The target was the Cys-tRNA(Pro)/Cys-tRNA(Cys) deacylase of Paenirhodobacter enshiensis.

Target sequence: MSTKTPATQMLEKAKVAFGTREYDYNPGHEGKALQAAEAIGADPARVLKTLMVEVDGKPCCTVLAASHTLSMKRVASAFGGKSAEMMDPVKAERLTGYHTGGISPFGQRKRCPTVFDAGVMEFDTVVINGGKRGMMVVLAPADAVAVTGGKALPLIAE

Starting minibinder sequence: QENAFGGLSSETRSFLKRILRRALRILRIIARILRREYDKNPNSPEIEKLFTILYSIMYIIRRILRAL

Predicted structure:
């Protein structure tokens, strides 16, 4: 049984402590973060999503609690730009090397600036996609920020 | 399993849980205020430090709640 992805390989090479959790991915399921949380027995509040954005036309990676949405003004500020927008899904797959629903901030094909929403630091561990649908990694948020070379800044809309 | 506070009465544990949950709600309000201040002064090291402190306090409270 293999959990090897570019994401788990990156975490292993960096000697980051992490767990893996697999579940039966249902593409028709509403509330994908709730599905993952229920399937792996995790608190939904610590389940994160990875959203690719463009800030002044440049690719950037954001990571935030699945229950929240991005503030594009705060995203632009966090990356030092003037405007931000969601990245086209086809472009996100090409740039990251992952499929939608399986995009991880770890081990992306093209490295880009990464910011985690500051609120993720409230938790001792968070749950992040491991680079394929139906597979999550569980790790300390400070380690996730460090391994991506990123920062924790305010990203979410109220 | 027994938690770290097994010597406290169930009434005291319930009371502490209520107080700590209220504290978390207040800290989330403070987080919203800090986010608005961040909008006015993005990338301020002072505001980033305040976020770090705030979420560290919330982290500690959550650990205590788990142990109660």
């Amino acid at each position: 049984m293999s959990t090897k992805t570019p994401a788990t390989q990156m975490l292993e090479k960096a000697k980051v402590a992490f767990g893996t959790r697999e579940y039966d991915y249902n593409p028709g399921h509403e509330g994908k973060a709730l599905q993952a949380a229920e399937a792996i027995g995790a608190d939904p509040a610590r389940v994160l999503k990875t959203l690719m954005v463009e800030v002044d036309g440049k690719p950037c990676c954001t990571v935030l609690a699945a229950s929240h949405t991005l503030s594009m003004k705060r995203v632009a500020s966090a990356f030092g730009g003037k405007s931000a927008e969601m990245m086209d899904p086809v472009k996100a797959e090409r740039l990251t090397g992952y499929h939608t629903g399986g995009i991880s901030p770890f081990g992306q094909r093209k490295r880009c600036p990464t910011v985690f929403d500051a609120g993720v630091m409230e938790f001792d561990t968070v749950v992040i996609n491991g680079g394929k649908r139906g597979m999550m990694v569980v790790l300390a948020p400070a380690d996730a920020v460090a391994v991506t070379g990123g920062k924790a800044l305010p990203l979410i809309a109220e | 399993q027994e938690n770290a506070f097994g010597g406290l009465s169930s009434e005291t544990r319930s009371f502490l849980k209520r107080i700590l949950r209220r504290a978390l709600r207040i800290l989330r309000i403070i987080a919203r205020i800090l986010r608005r201040e961040y909008d006015k002064n993005p990338n301020s090291p002072e505001i980033e430090k305040l976020f770090t402190i705030l979420y560290s306090i919330m982290y500690i409270i959550r650990r205590i709640l788990r142990a109660l």

All structures and binding effects were computed, not measured.

## Candidate 1

The substitution p.Asn43His altered a loop of the starting binder, whose contacts were unknown because it could not be reliably placed on the target. The change was predicted to improve binding and was kept. His43 hydrogen-bonded to the backbone of target Ser77 and rested against Ala78, perhaps anchoring the loop to that helix.

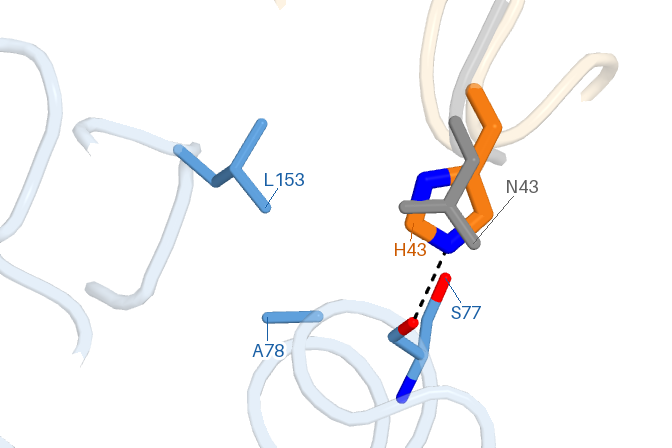
Binder p.Asn43His near Ser77, Ala78 and Leu153, with the old side chain gray, the new one orange and target residues blue. Only one of the repeated predictions is pictured each time, with dashes for its possible hydrogen bonds; the text counts only contacts that most of the models share.

## Candidate 2

In the binder's second helix, p.Glu48Lys replaced a residue grazing target Leu153, and p.Arg66Tyr removed a salt bridge to target Asp124, near the like-charged Arg46. Predicted binding diminished sharply, and both were discarded. No credible complex emerged, possibly because neutral tyrosine could not replace the ion pair.

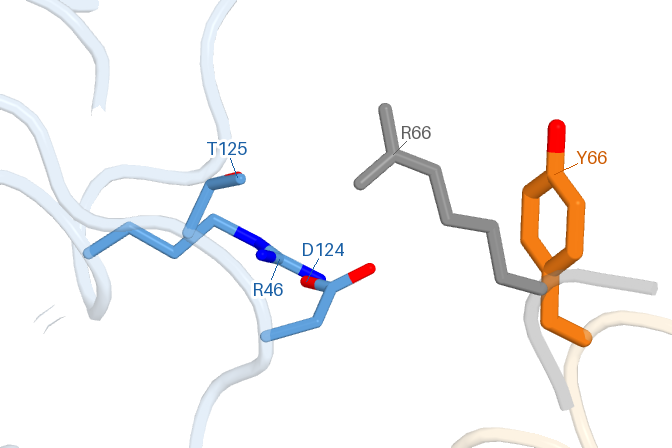
Binder p.Arg66Tyr beside target Arg46, Asp124 and Thr125.

## Candidate 3

Next came p.Arg62Met and p.Arg63Lys. Arg62 had lain against target Phe123 and paired with Glu122, close to Arg46, while Arg63 only brushed Asp124. The pair was predicted to be harmful and was dropped. Placement became uncertain, perhaps because methionine gave up the salt bridge without enough packing in return.

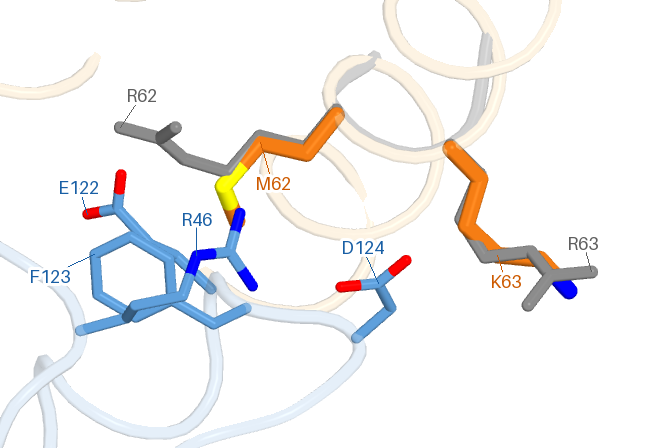
Binder p.Arg62Met and p.Arg63Lys with target Arg46, Glu122, Phe123 and Asp124.

## Candidate 4

With p.Glu48Asp and p.Arg66Lys, the residues meeting target Leu153 and Asp124 were shortened but kept their charges. This candidate was expected to reduce affinity greatly and was set aside. It found no dependable position, suggesting that reach or shape mattered at one or both sites.

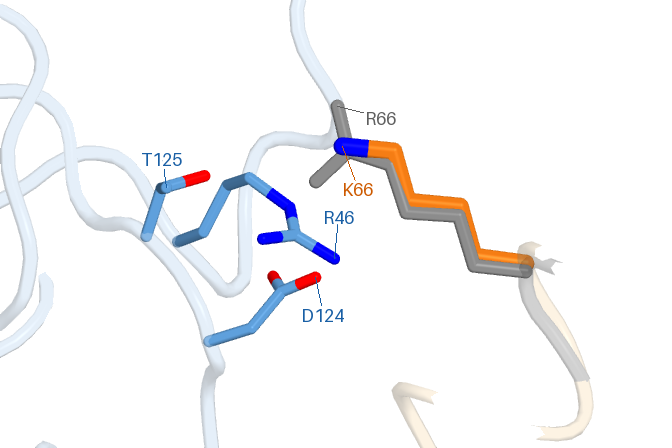
Binder p.Arg66Lys near target Arg46, Asp124 and Thr125.

## Candidate 5

Here p.Arg28Tyr removed the first helix's salt bridge to target Glu122, and p.Phe51Tyr added a hydroxyl to a second-helix ring lying on target Pro154. A severe predicted impairment of binding ruled them out. The complex was unresolved; either the lost charge or a polar group against the nonpolar proline could have been responsible.

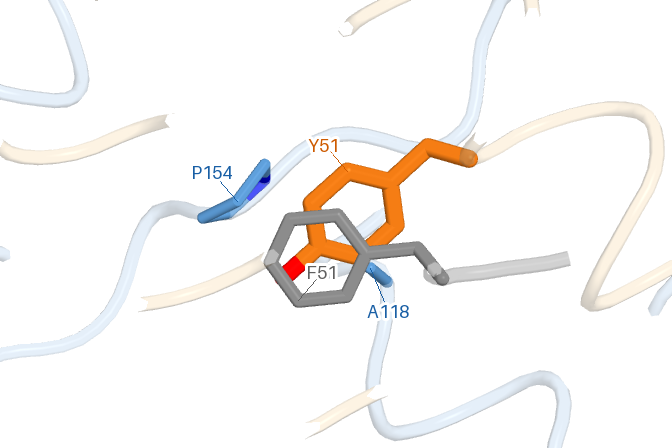
Binder p.Phe51Tyr beside target Ala118 and Pro154.

## Candidate 6

The substitutions p.Tyr55Met and p.Tyr59His changed neighboring turns of the second helix. Tyr55 had covered target Ala118, Gly119, Met121 and Glu122, and Tyr59 had covered Glu122 through Asp124. Together they were predicted to be very harmful, and the candidate was rejected. No stable placement remained, perhaps because too much packing changed at once.

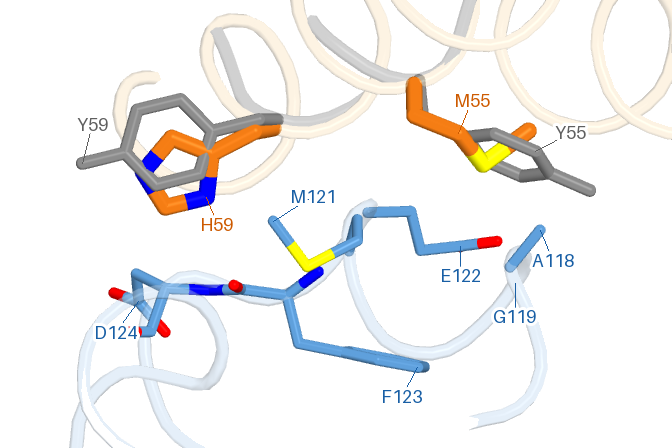
Binder p.Tyr55Met and p.Tyr59His along target Ala118, Gly119 and Met121 through Asp124.

## Candidate 7

This candidate combined p.Arg36Gly, p.Asp39Ser and p.Phe51His. Arg36 had skimmed target Arg74 and Glu158, Asp39 had formed a salt bridge with Arg74, and Phe51 had rested on Pro154. Binding was predicted to diminish greatly, so none was retained. The binder could not be placed; the lost bridge, a more polar ring and a helix-loosening glycine were all plausible causes.

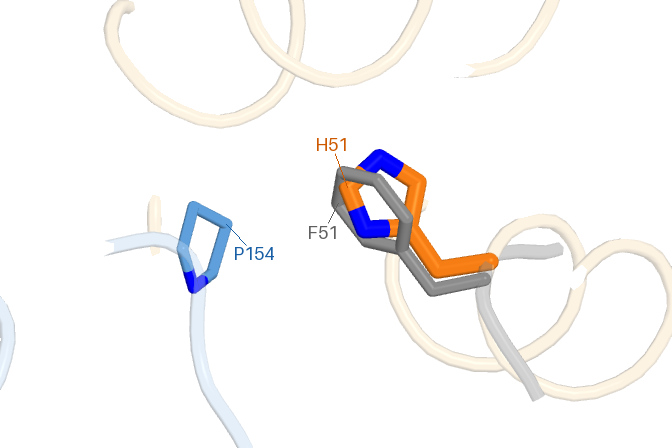
Binder p.Phe51His against target Pro154.

## Candidate 8

Here p.Tyr59His accompanied p.Arg62Phe. Both old residues had contacted target Glu122 and Phe123, with Tyr59 also reaching Asp124 and Arg62 bridging to Glu122 near Arg46. The combination was predicted to boost binding and became the best design so far.

The binder shifted, bringing His59 onto target Ala142 and Phe62 across Glu122, Phe123 and Asp124. Binder Arg35 now paired with Glu122, whose backbone accepted a hydrogen bond from binder Arg28. Phenylalanine plausibly took over the departed tyrosine's surface while relieving repulsion from Arg46, which might explain why His59 fared differently in candidate 6.

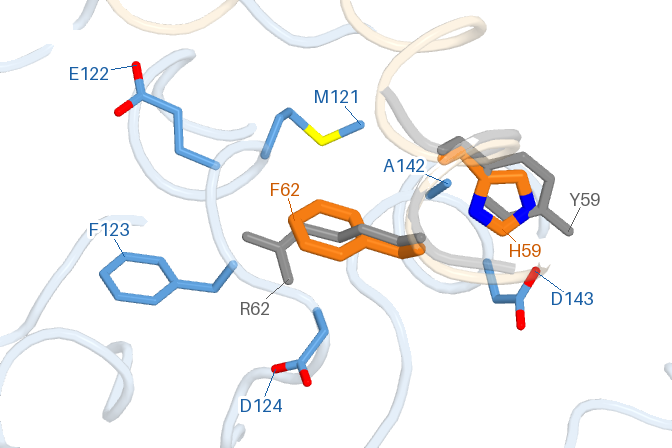
Binder p.Arg62Phe and p.Tyr59His near target Met121 through Asp124, Ala142 and Asp143.

## Candidate 9

The substitution p.Arg35Ala removed the new bridge to target Glu122, while p.Phe62Leu replaced the ring spanning Glu122 through Asp124. They were predicted to impair binding and were not adopted. Ala35 touched target Pro154, and Leu62 kept Phe123 and Asp124 but lost Glu122. Binder Arg28 regained a salt bridge to Glu122, apparently too little to offset the smaller side chains.

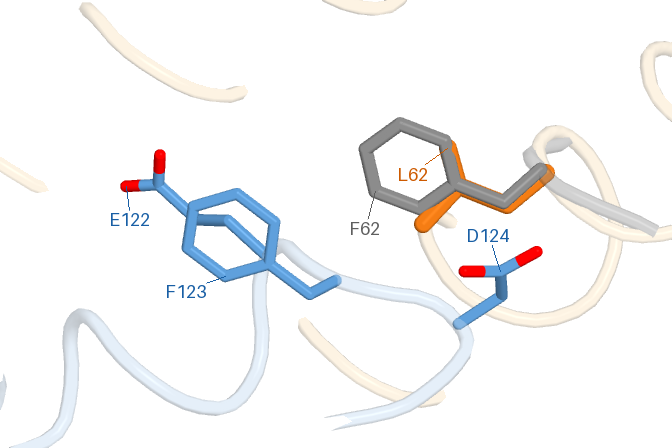
Binder p.Phe62Leu with target Glu122, Phe123 and Asp124.

## Candidate 10

In p.Arg28Tyr, p.Phe51Leu and p.Arg66Leu, the old residues had respectively bonded to the backbone of target Glu122, lain on Pro154 and grazed Asp124. Expected affinity fell steeply, and the set was abandoned. No reliable complex formed. Each position had changed in an earlier setback, but never alone, leaving the cause open.

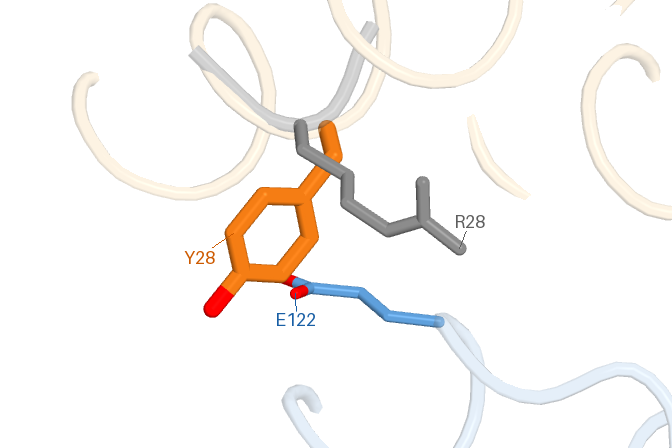
Binder p.Arg28Tyr beside target Glu122.

## Candidate 11

The substitution p.Glu48Arg reversed a charge that had paired with target Lys151 beside Leu153, and p.Leu50Ala trimmed a residue without lasting target contact. These were predicted to be helpful and were carried forward. Arg48 kept Leu153 and hydrogen-bonded to the backbone of target Ser77, which may have outweighed repulsion from Lys151. Ala50 made no persistent contact, though an indirect contribution remained possible.

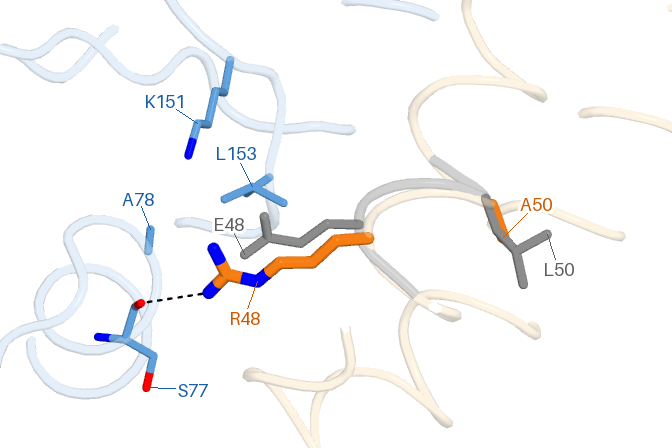
Binder p.Glu48Arg and p.Leu50Ala with target Ser77, Ala78, Lys151 and Leu153.

## Candidate 12

Rings resting on target Ser77 and Pro154 were replaced by p.His43Lys and p.Phe51Ile, respectively. The exchange was predicted to be harmless but no improvement, so the best design so far stood. Lys43 had no consistent partner, and Ile51 only grazed target Ala152 and Pro154. These sparser contacts did not explain the tolerance.

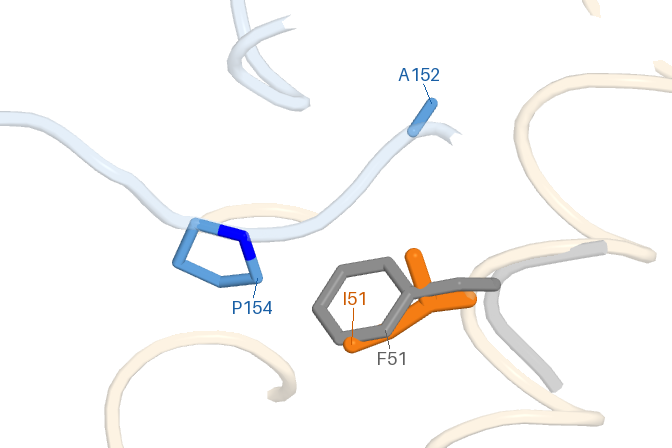
Binder p.Phe51Ile near target Ala152 and Pro154.

## Candidate 13

Next, p.Arg35Val replaced a residue bridging to target Glu122 and touching Pro154, while p.Met58Phe enlarged one lying on Glu122. The pair was expected to enhance affinity and was adopted. Val35 and Phe58 retained the packing, and binder Arg32 took over the salt bridge. Valine probably suited the nonpolar proline, and the rigid ring may have covered the glutamate better.

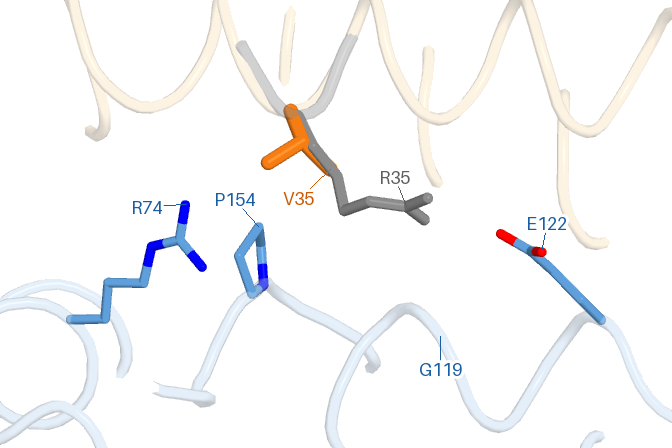
Binder p.Arg35Val among target Arg74, Gly119, Glu122 and Pro154.

## Candidate 14

Alone, p.Tyr38Phe removed the hydroxyl from a first-helix ring touching target Pro154. Predicted binding was essentially unchanged, and tyrosine stayed. Phe38 contacted target Ser77 and Ala78 as well as Pro154, while binder Arg32 lost its bridge. The hydroxyl appeared dispensable.

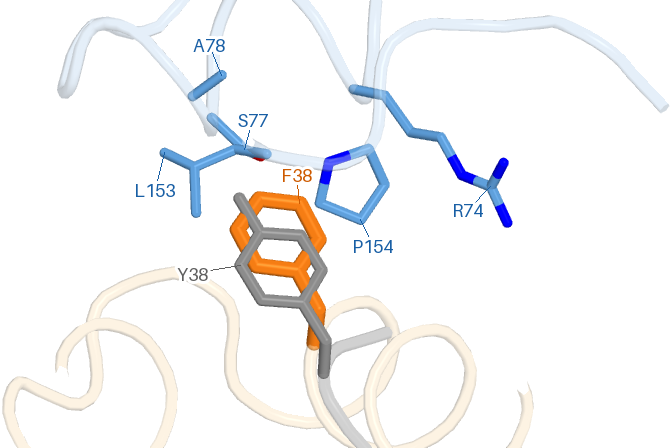
Binder p.Tyr38Phe with target Arg74, Ser77, Ala78, Leu153 and Pro154.

## Candidate 15

This candidate joined p.Arg28Lys, p.Tyr55Ala and p.Ile57Ala. Arg28 had held target Glu122 by a salt bridge and a backbone hydrogen bond. Tyr55 had bonded to the backbone of target Ala118 and touched Met121 and Ala152, while Ile57 had no regular partner. The trio was predicted to improve binding and was kept.

Lys28 simply leaned on target Glu122, Ala55 touched Met121, and Ala57 remained unengaged. Binder Tyr38 and Arg48 gained hydrogen bonds to the backbone of target Ala78, and binder Phe51 reached Ala118. Removing bulk may have let the helices settle closer, although no substitution was isolated.

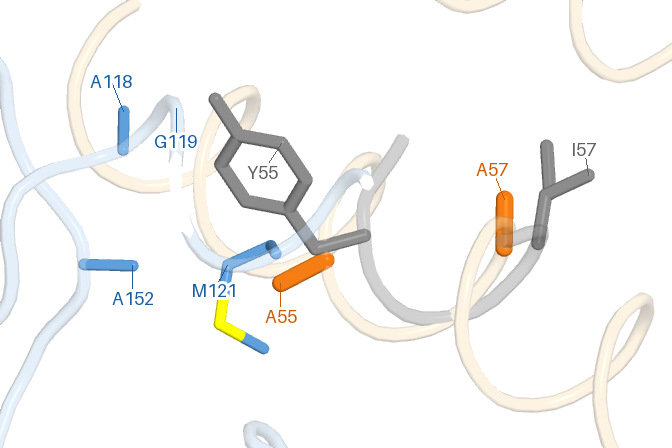
Binder p.Tyr55Ala and p.Ile57Ala with target Ala118, Gly119, Met121 and Ala152.

## Candidate 16

The substitution p.Tyr38Glu replaced the ring contacting target Ala78 and Pro154, and p.Ala55Gly removed the methyl touching Met121. They were predicted to be severely harmful and were discarded. Placement became unreliable, plausibly because a charge met nonpolar surface or glycine weakened the helix.

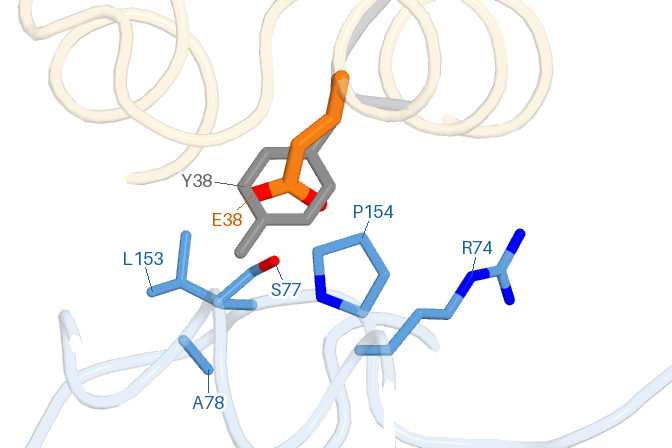
Binder p.Tyr38Glu near target Arg74, Ser77, Ala78, Leu153 and Pro154.

## Candidate 17

With p.Phe51Glu and p.His59Gln, the binder exchanged one ring lying on target Ala118, Leu153 and Pro154 and another lying on Ala142. Neither was kept, as binding was predicted to diminish drastically. No convincing complex remained. Burying a carboxylate in that hydrophobic patch was probably costly, though glutamine may have contributed.

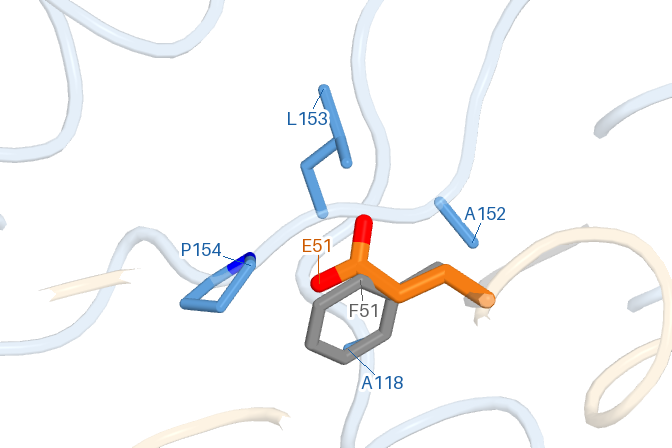
Binder p.Phe51Glu with target Ala118, Ala152, Leu153 and Pro154.

## Candidate 18

Here p.Arg32His, p.Tyr38Lys and p.Arg48Val came together. Arg32 had no enduring contact, Tyr38 had met target Ala78 and Pro154, and Arg48 had bonded to the Ser77 and Ala78 backbone beside Leu153. The set was expected to reduce affinity sharply and was rejected. The binder lost its defined position, perhaps again because a charge replaced ring 38.

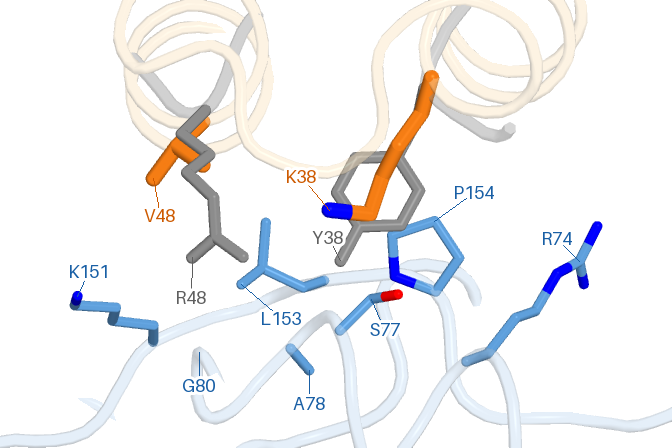
Binder p.Tyr38Lys and p.Arg48Val near target Ser77, Ala78, Lys151, Leu153 and Pro154.

## Candidate 19

The substitutions p.Tyr38Phe and p.Arg48Ile removed both residues' hydrogen bonds to the target backbone at Ser77 and Ala78. They were predicted to be about neutral and were not adopted. Phe38 rested on target Ser77, Ala78 and Pro154, and Ile48 kept Leu153. Packing and relief from target Lys151's like charge may have compensated for the lost bonds.

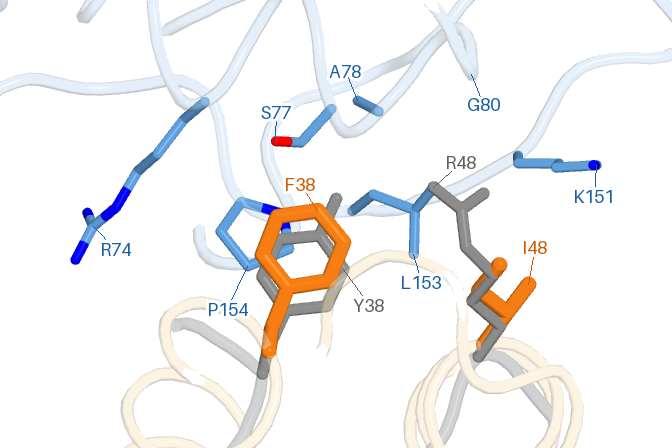
Binder p.Tyr38Phe and p.Arg48Ile near target Ser77, Ala78, Lys151, Leu153 and Pro154.

## What the predictions favored

Candidate 15 was the best overall, with a confidently modelled interface and far better predicted binding than the start.

Final sequence: QENAFGGLSSETRSFLKRILRRALRILKIIARILVREYDKNPHSPEIRKAFTILASAFHIIFRILRAL

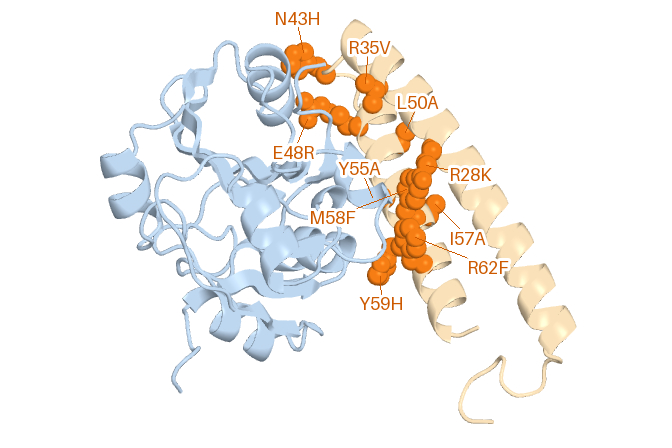
The final complex, with the target pale blue, the binder pale orange and side chains differing from the start as orange spheres.

The predictions favored nonpolar cover over target Pro154, from binder Val35, an aromatic ring at 38 and phenylalanine at 51, where isoleucine was also tolerated. Along target Met121 through Asp124, they favored a small alanine at binder position 55 and phenylalanines at 58 and 62, with Lys28 on target Glu122 and His59 on target Ala142. At the other end, binder Asp39 paired with target Arg74, binder Pro42 touched target Ser77, and position 48 needed a side chain reaching target Leu153, with arginine or isoleucine serving. The backbone hydrogen bonds from 38 and 48 appeared replaceable.

The changes to avoid were charges at binder position 38, polar groups at 51 and glycines within the helices, although each was tested only alongside other substitutions.